Nanobody design against the hydrogenase maturation factor HypC

The starting design is a nanobody modelled with its three CDRs and part of its framework against HypC from a Clostridiales bacterium. Numbering is sequential along each chain, without an antibody scheme.

Target: MCLAIPAKVINMNNAHAEVDIMGVRKTVNILLVDDLNVGDKVMVHAGFAISKIEDEYFYFLEDTLQEMLGGSS

Starting design: QVQLQESGGGLVQAGGSLRLSCTYSGQTSSILAMGWFRQAPGKERETVATIIFDLGLTQYADAVKGRFTISRDNAKDTVYLEMNSLKPEDTAVYYCASVSESESGSPYDNWGQGTQVTVSS

This is the structural model for those sequences.
Amino acid sequence: MCLAIPAKVINMNNAHAEVDIMGVRKTVNILLVDDLNVGDKVMVHAGFAISKIEDEYFYFLEDTLQEMLGGSS
Amino acid sequence: QVQLQESGGGLVQAGGSLRLSCTYSGQTSSILAMGWFRQAPGKERETVATIIFDLGLTQYADAVKGRFTISRDNAKDTVYLEMNSLKPEDTAVYYCASVSESESGSPYDNWGQGTQVTVSS
């Protein structure tokens, strides 16, 4: 599987954020990533954000994962 | 809990080098990642370098790429920041922090007390 999974920041509280991963909400630690705001996209590994990513890349990854999970029957 | 202790800060001339150490203790098997952060007076804290333990992945702020190196010595329970070609802009308090597994929740962070690095021109 992937080194990390793409997520969208929905809400933030101190060193944590609520993120959306393919429609599922999870709380992740955001210590390692600077300057994060609601709406930003991140890669998540083992429950923590490892990097901020650009929207174009996020949608590409999300689309790829959607095809892998829900492509053919 | 994980405890972190930084050392190695000091005063150095521009162009010089320093090596910071962060020794971790306590529940060290819970550590997932560590990083070096810095805060200059009147500025927000910023990430300098990070290392993700199980991936061996290191990441650097653009301002320090090619000059700073983060590394880990497992035998000594220590993470280092080697700082070369230092500039006055690198002057800050440097902090070590960790992200650790939680038994029942999201991973949590712990912080050291900080060590001052001052780069004179």
């Amino acid at each position: 599987m992937c080194l990390a999974i793409p997520a969208k920041v929905i809400n933030m509280n101190n060193a944590h954020a609520e993120v959306d991963i393919m429609g599922v909400r999870k709380t992740v630690n955001i210590l390692l990533v600077d300057d994060l705001n609601v709406g930003d996209k991140v890669m998540v590994h083992a429950g923590f954000a490892i990097s901020k990513i650009e929207d174009e890349y996020f949608y590409f990854l999300e689309d790829t994962l959607q095809e892998m999970l829900g492509g053919s029957s | 809990q994980v405890q972190l202790q930084e050392s190695g800060g000091g005063l150095v001339q521009a162009g010089g080098s320093l090596r910071l150490s962060c020794t971790y203790s306590g529940q060290t098997s819970s550590i997932l990642a560590m990083g070096w952060f810095r805060q200059a007076p009147g500025k927000e804290r910023e990430t300098v370098a990070t290392i993700i333990f199980d991936l061996g992945l290191t990441q650097y702020a653009d301002a320090v790429k090619g000059r700073f190196t983060i590394s880990r010595d497992n035998a000594k329970d220590t993470v280092y920041l080697e700082m070369n070609s230092l500039k006055p802009e690198d002057t800050a308090v440097y902090y070590c922090a960790s992200v650790s597994e939680s038994e029942s929740g999201s991973p949590y962070d712990n912080w050291g007390q900080g060590t001052q690095v001052t780069v004179s021109s």

The binder's L32, A33, I52 and V99 gather around target F48, while its F37, A97, V99 and W111 meet target L31. Hydrogen bonds link binder T47 to target D34, binder D54 to target H45, and CDR3 to target H16, T27 and N29.

All structures and effects here come from comparing computed interfaces, and none is measured. Each round makes replacements in the binder that is the current lead, and they are carried forward only if the variant takes over.

Round 1. Once I52→T, Y108→T and D109→E are made, the binder is predicted to grip far more loosely than the starting design. I52 lay against target F48 and I50, Y108 grazed target N29, and D109 bonded to it. The variant has no reliable placement, and the three effects cannot be separated.

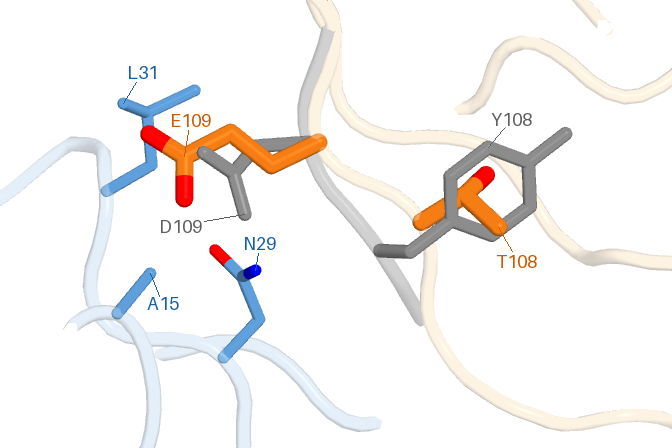
D109→E and Y108→T laid onto the earlier pose near target A15, N29 and L31, with old side chains gray, new ones orange and target residues blue. Here and below, any dashes link polar atoms that lie close in one sampled model; the discussion ignores those that don't recur across predictions.

Round 2. T50→Y with S106→V: a predicted improvement, and the new lead. Y50 keeps threonine's contact with target L32 and also reaches target I50, touching it and hydrogen-bonding to its backbone, while binder Q59 gives up its own bond there. V106 still rests on target T27 without serine's hydrogen bond. The ring plausibly covers more of this hydrophobic patch, though either replacement could be responsible.

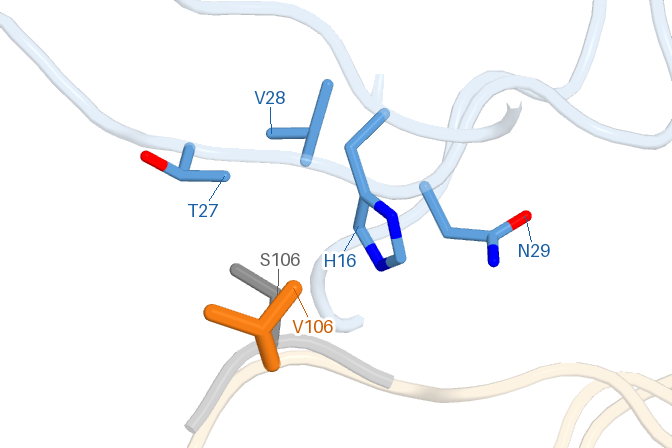
S106→V beside target H16, T27, V28 and N29.

Round 3. It seems from the prediction that the I52→T, Y108→T variant binds far less strongly than the current lead. No dependable pose emerges. Y108 hardly met the target, so the likelier cause is putting a shorter, polar side chain against target F48 and I50.

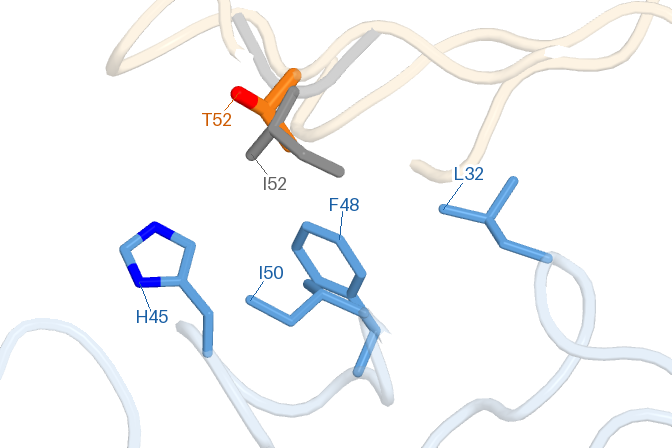
I52→T laid onto the earlier pose near target F48 and I50.

Round 4. With A33→S and I52→M, the expected grip is much looser, and the model cannot settle on a placement. Both original residues touched target F48. Serine brings a hydroxyl to that ring and methionine is hydrophobic but differently shaped, so the pocket may be sensitive to polarity, shape or both.

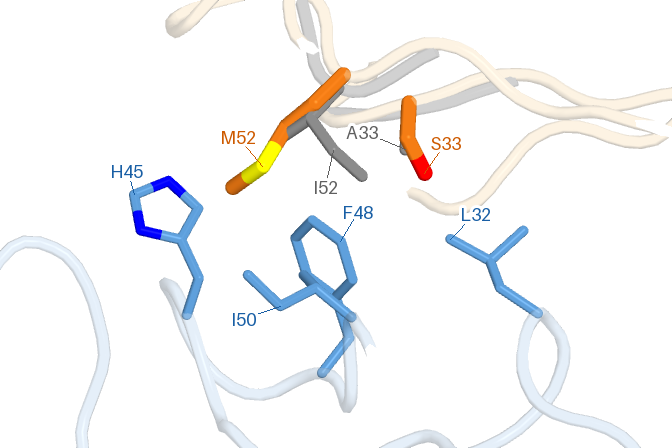
I52→M and A33→S laid onto the earlier pose near target L32, F48 and I50.

Round 5. M34→I, I52→T and D109→E together: a large predicted impairment. Binder position 34 has no steady target contact in either form. E109 adds contact with target A15 and bonds to target H16 and N29, and binder E101 gains a salt bridge to target K26. However, T52 no longer reaches target I50, binder L55 leaves target H45, and binder V106 leaves target T27. The new polar contacts apparently cannot repay the lost packing.

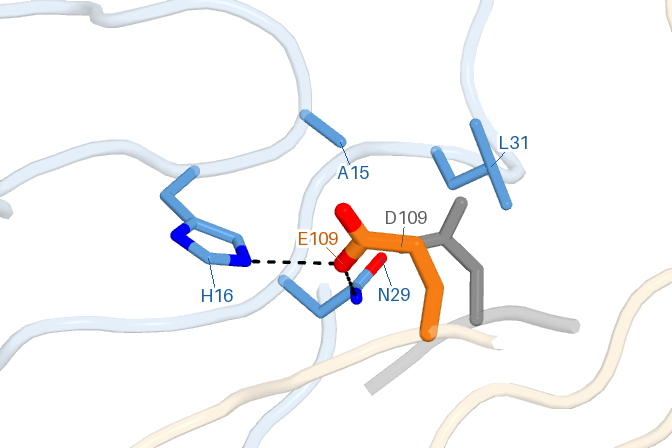
D109→E beside target A15, H16, N29 and L31.

Round 6. The L55→I, Y108→T variant appears in the model to bind far less strongly than the current lead. L55 leaned on target H45 and Y108 only brushed target N29. The pose becomes uncertain, and these modest contacts do not explain so large a drop.

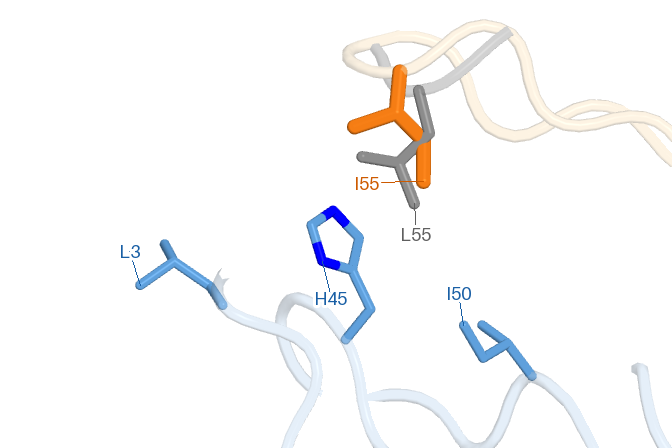
L55→I near target L3, H45 and I50.

Round 7. Once L32→G, L55→G and P107→Y are made, the predicted grip loosens sharply, with no trustworthy pose. The glycines remove side chains that met target F48 and H45. Tyrosine displaces a proline that sat against target G47 and made backbone bonds to target H16 and N29. Lost packing, added flexibility or crowding could each contribute.

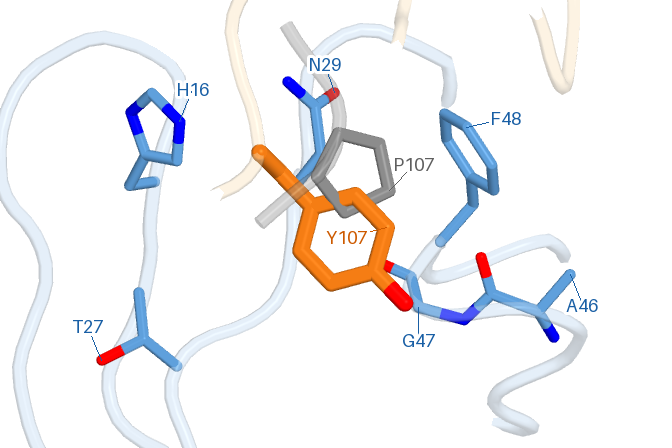
P107→Y near target H16, N29 and G47.

Round 8. I52→T with L55→I: a large computed impairment. T52 again keeps target F48 but loses target I50, and I55 leaves target H45 and only skims target L3. In CDR3, P107 loses its bond to target N29 and V106 comes off target T27, suggesting that changes in CDR2 disturb the seating of the whole binder.

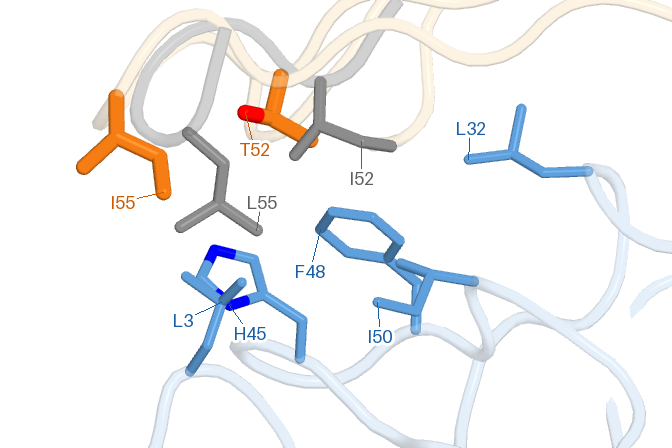
I52→T and L55→I beside target L3, H45, F48 and I50.

Round 9. The I52→T, Q59→Y variant is predicted to bind far less strongly and has no clear placement. Q59 was only lightly in touch with target I50 and S51. A ring there evidently does not make up for what threonine is suspected of costing at position 52.

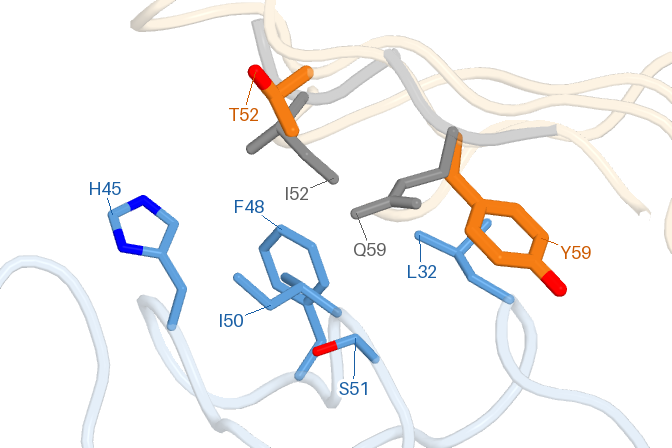
I52→T and Q59→Y laid onto the earlier pose near target F48, I50 and S51.

Round 10. Once L55→I, Y108→T and D109→E are made, the binder is expected to grip more tightly, and it becomes the current lead. I55 retains target H45 and T108 stays peripheral. E109 hydrogen-bonds to target N29, where the previous lead's D109 only lay against target L31, and binder V99 gains contact with target N29. This variant differs from round 6 by D109→E alone, so glutamate makes the difference in this background, perhaps through its longer reach.

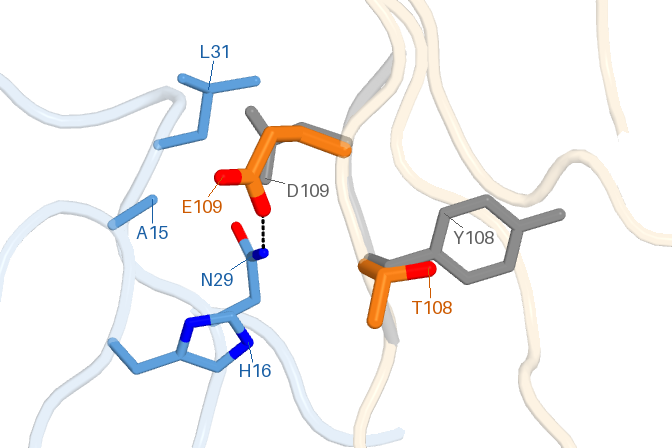
D109→E and Y108→T beside target A15, H16, N29 and L31.

Round 11. Y50→T with T108→Y: a large predicted impairment. T50 still meets target L32 but loses both the side-chain contact and the backbone bond with target I50, and binder Q59 resumes that bond. Position 108 is marginal either way, which points to the missing ring as the main loss.

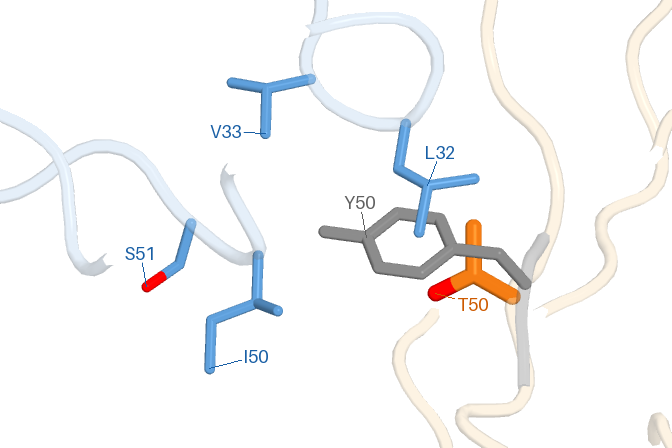
Y50→T beside target L32, I50 and S51.

Round 12. The model suggests that the L32→I, Y50→T, V106→T variant binds far less strongly, and offers no secure pose. Besides removing the tyrosine, it reshapes a side chain next to target F48 and puts a hydroxyl by target T27. Their separate costs are unknown.

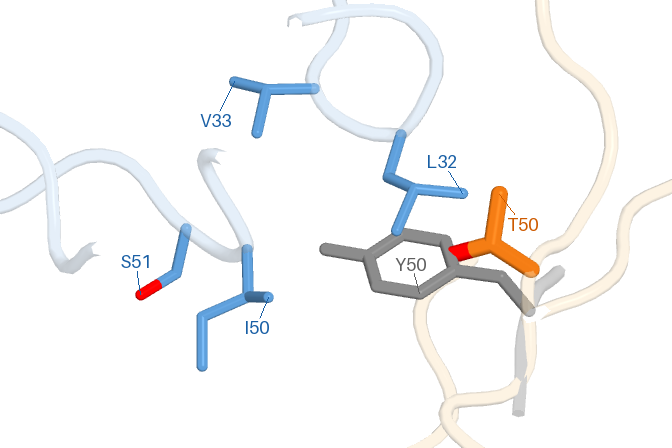
Y50→T near target L32, V33 and I50.

Round 13. With A33→L, I52→S and A97→F, the predicted grip is far looser and the placement unresolved. Leucine may crowd target F48, while serine removes most of the hydrophobic bulk against target F48 and I50. Phenylalanine may also lack room where A97 just reached target L31.

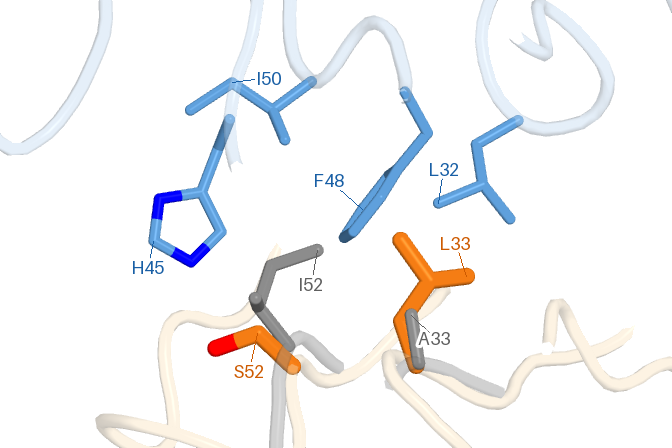
I52→S and A33→L laid onto the earlier pose near target F48 and I50.

Round 14. A33→V, S98→V and T108→A together: a large computed impairment, without a credible pose. S98 and T108 had only glancing contacts, whereas A33 touched target F48. Serine, leucine and valine at position 33 have all accompanied steep drops, hinting that there is room only for alanine.

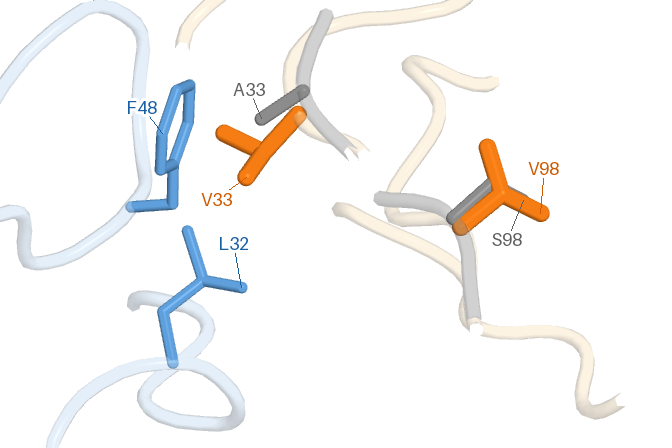
A33→V and S98→V laid onto the earlier pose near target L32 and F48.

Round 15. The Y50→E, I52→V, L57→F variant looks far weaker in prediction and cannot be placed with confidence. Glutamate brings a charge to target L32 and I50, and valine shortens the side chain that spanned target F48 and I50. Both seem poorly suited to this nonpolar surface, while L57 had scarcely reached it.

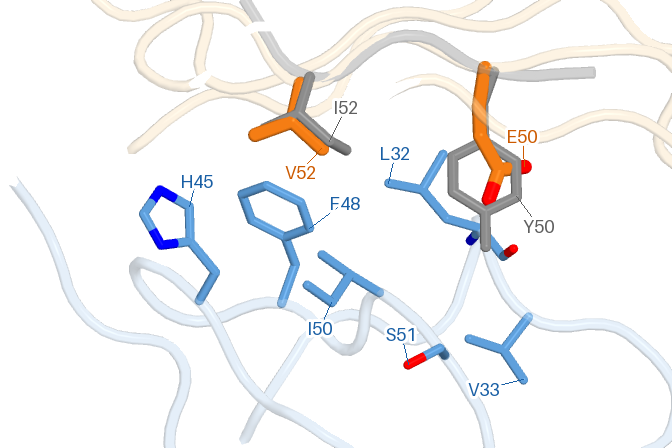
Y50→E and I52→V near target L32, F48 and I50.

Round 16. Once Y50→R and V99→T are made, the expected grip is much looser, and no firm pose results. Arginine puts the opposite charge by target L32 and I50. Threonine matches valine's shape but adds a hydroxyl where V99 met target N29, L31, L32 and F48. Burying either polar group is probably costly.

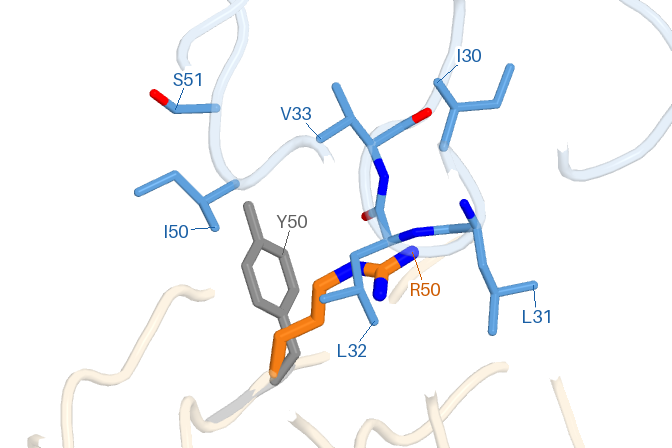
Y50→R laid onto the earlier pose near target L32 and I50.

Round 17. I31→V with M34→I: a predicted improvement, and both are carried forward. Neither binder position touches the target steadily, before or after, so contacts do not explain the gain. The pair may help seat CDR1, whose L32 and A33 meet target F48.

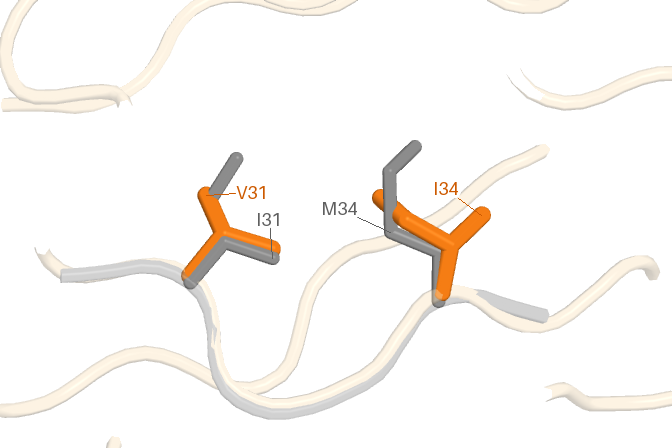
I31→V and M34→I, with no target residue close enough to draw.

Round 18. It seems from the model that the Y50→T, P107→G, E109→T variant binds far less strongly than the current lead. G107 and T109 preserve the hydrogen bonds to target H16 and N29, yet contacts with target I50, G47 and A15 disappear at binder positions 50, 107 and 109, respectively. Binder T47 also loses its bond to the backbone of target L32. Keeping the CDR3 bonds appears insufficient without the packing.

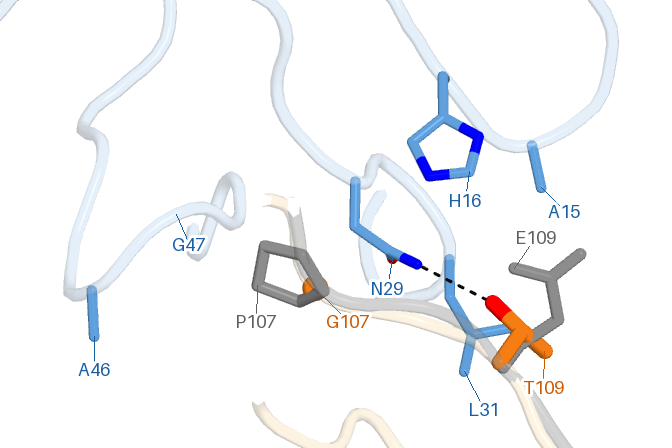
P107→G and E109→T beside target A15, H16, N29 and G47.

The best design overall comes from round 17 and carries I31→V, M34→I, T50→Y, L55→I, S106→V, Y108→T and D109→E. Its modelled interface is confident, and it is predicted to bind far better than the start.

Final design: QVQLQESGGGLVQAGGSLRLSCTYSGQTSSVLAIGWFRQAPGKERETVAYIIFDIGLTQYADAVKGRFTISRDNAKDTVYLEMNSLKPEDTAVYYCASVSESESGVPTENWGQGTQVTVSS

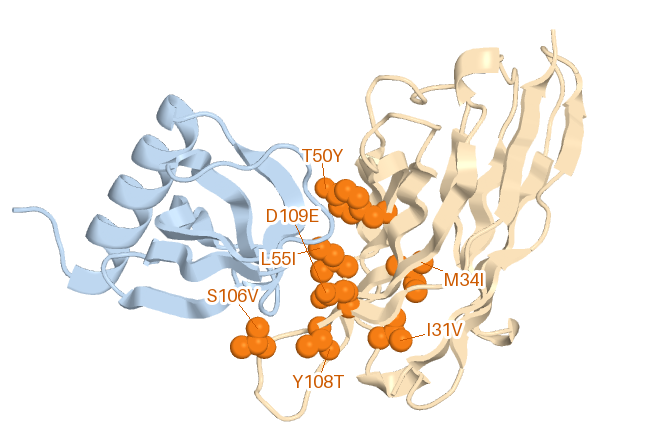
The whole final complex, with the target pale blue, the binder pale orange and side chains that differ from the start as orange spheres.

The predictions favor a close-fitting hydrophobic cover for target L31, L32, F48 and I50. On the binder, that means a small A33, aliphatic L32, I52 and V99, and framework F37 and W111 against target L31. At position 50 they favor tyrosine, which can both cover target L32 and I50 and bond to the latter's backbone.

Around that core, the favored binder has T47 bonding to target D34, D54 and I55 at target H45, and V106 at target T27. P107 supplies backbone bonds to target H16 and N29 while fitting against target G47, and E109 reaches target N29, especially useful alongside I55 and T108.

The predictions argue against replacing binder I52 or A33, shrinking or charging position 50, and stripping interface side chains to glycine. These replacements were always made in combination, so the warnings are inferences, firmest for I52 and Y50.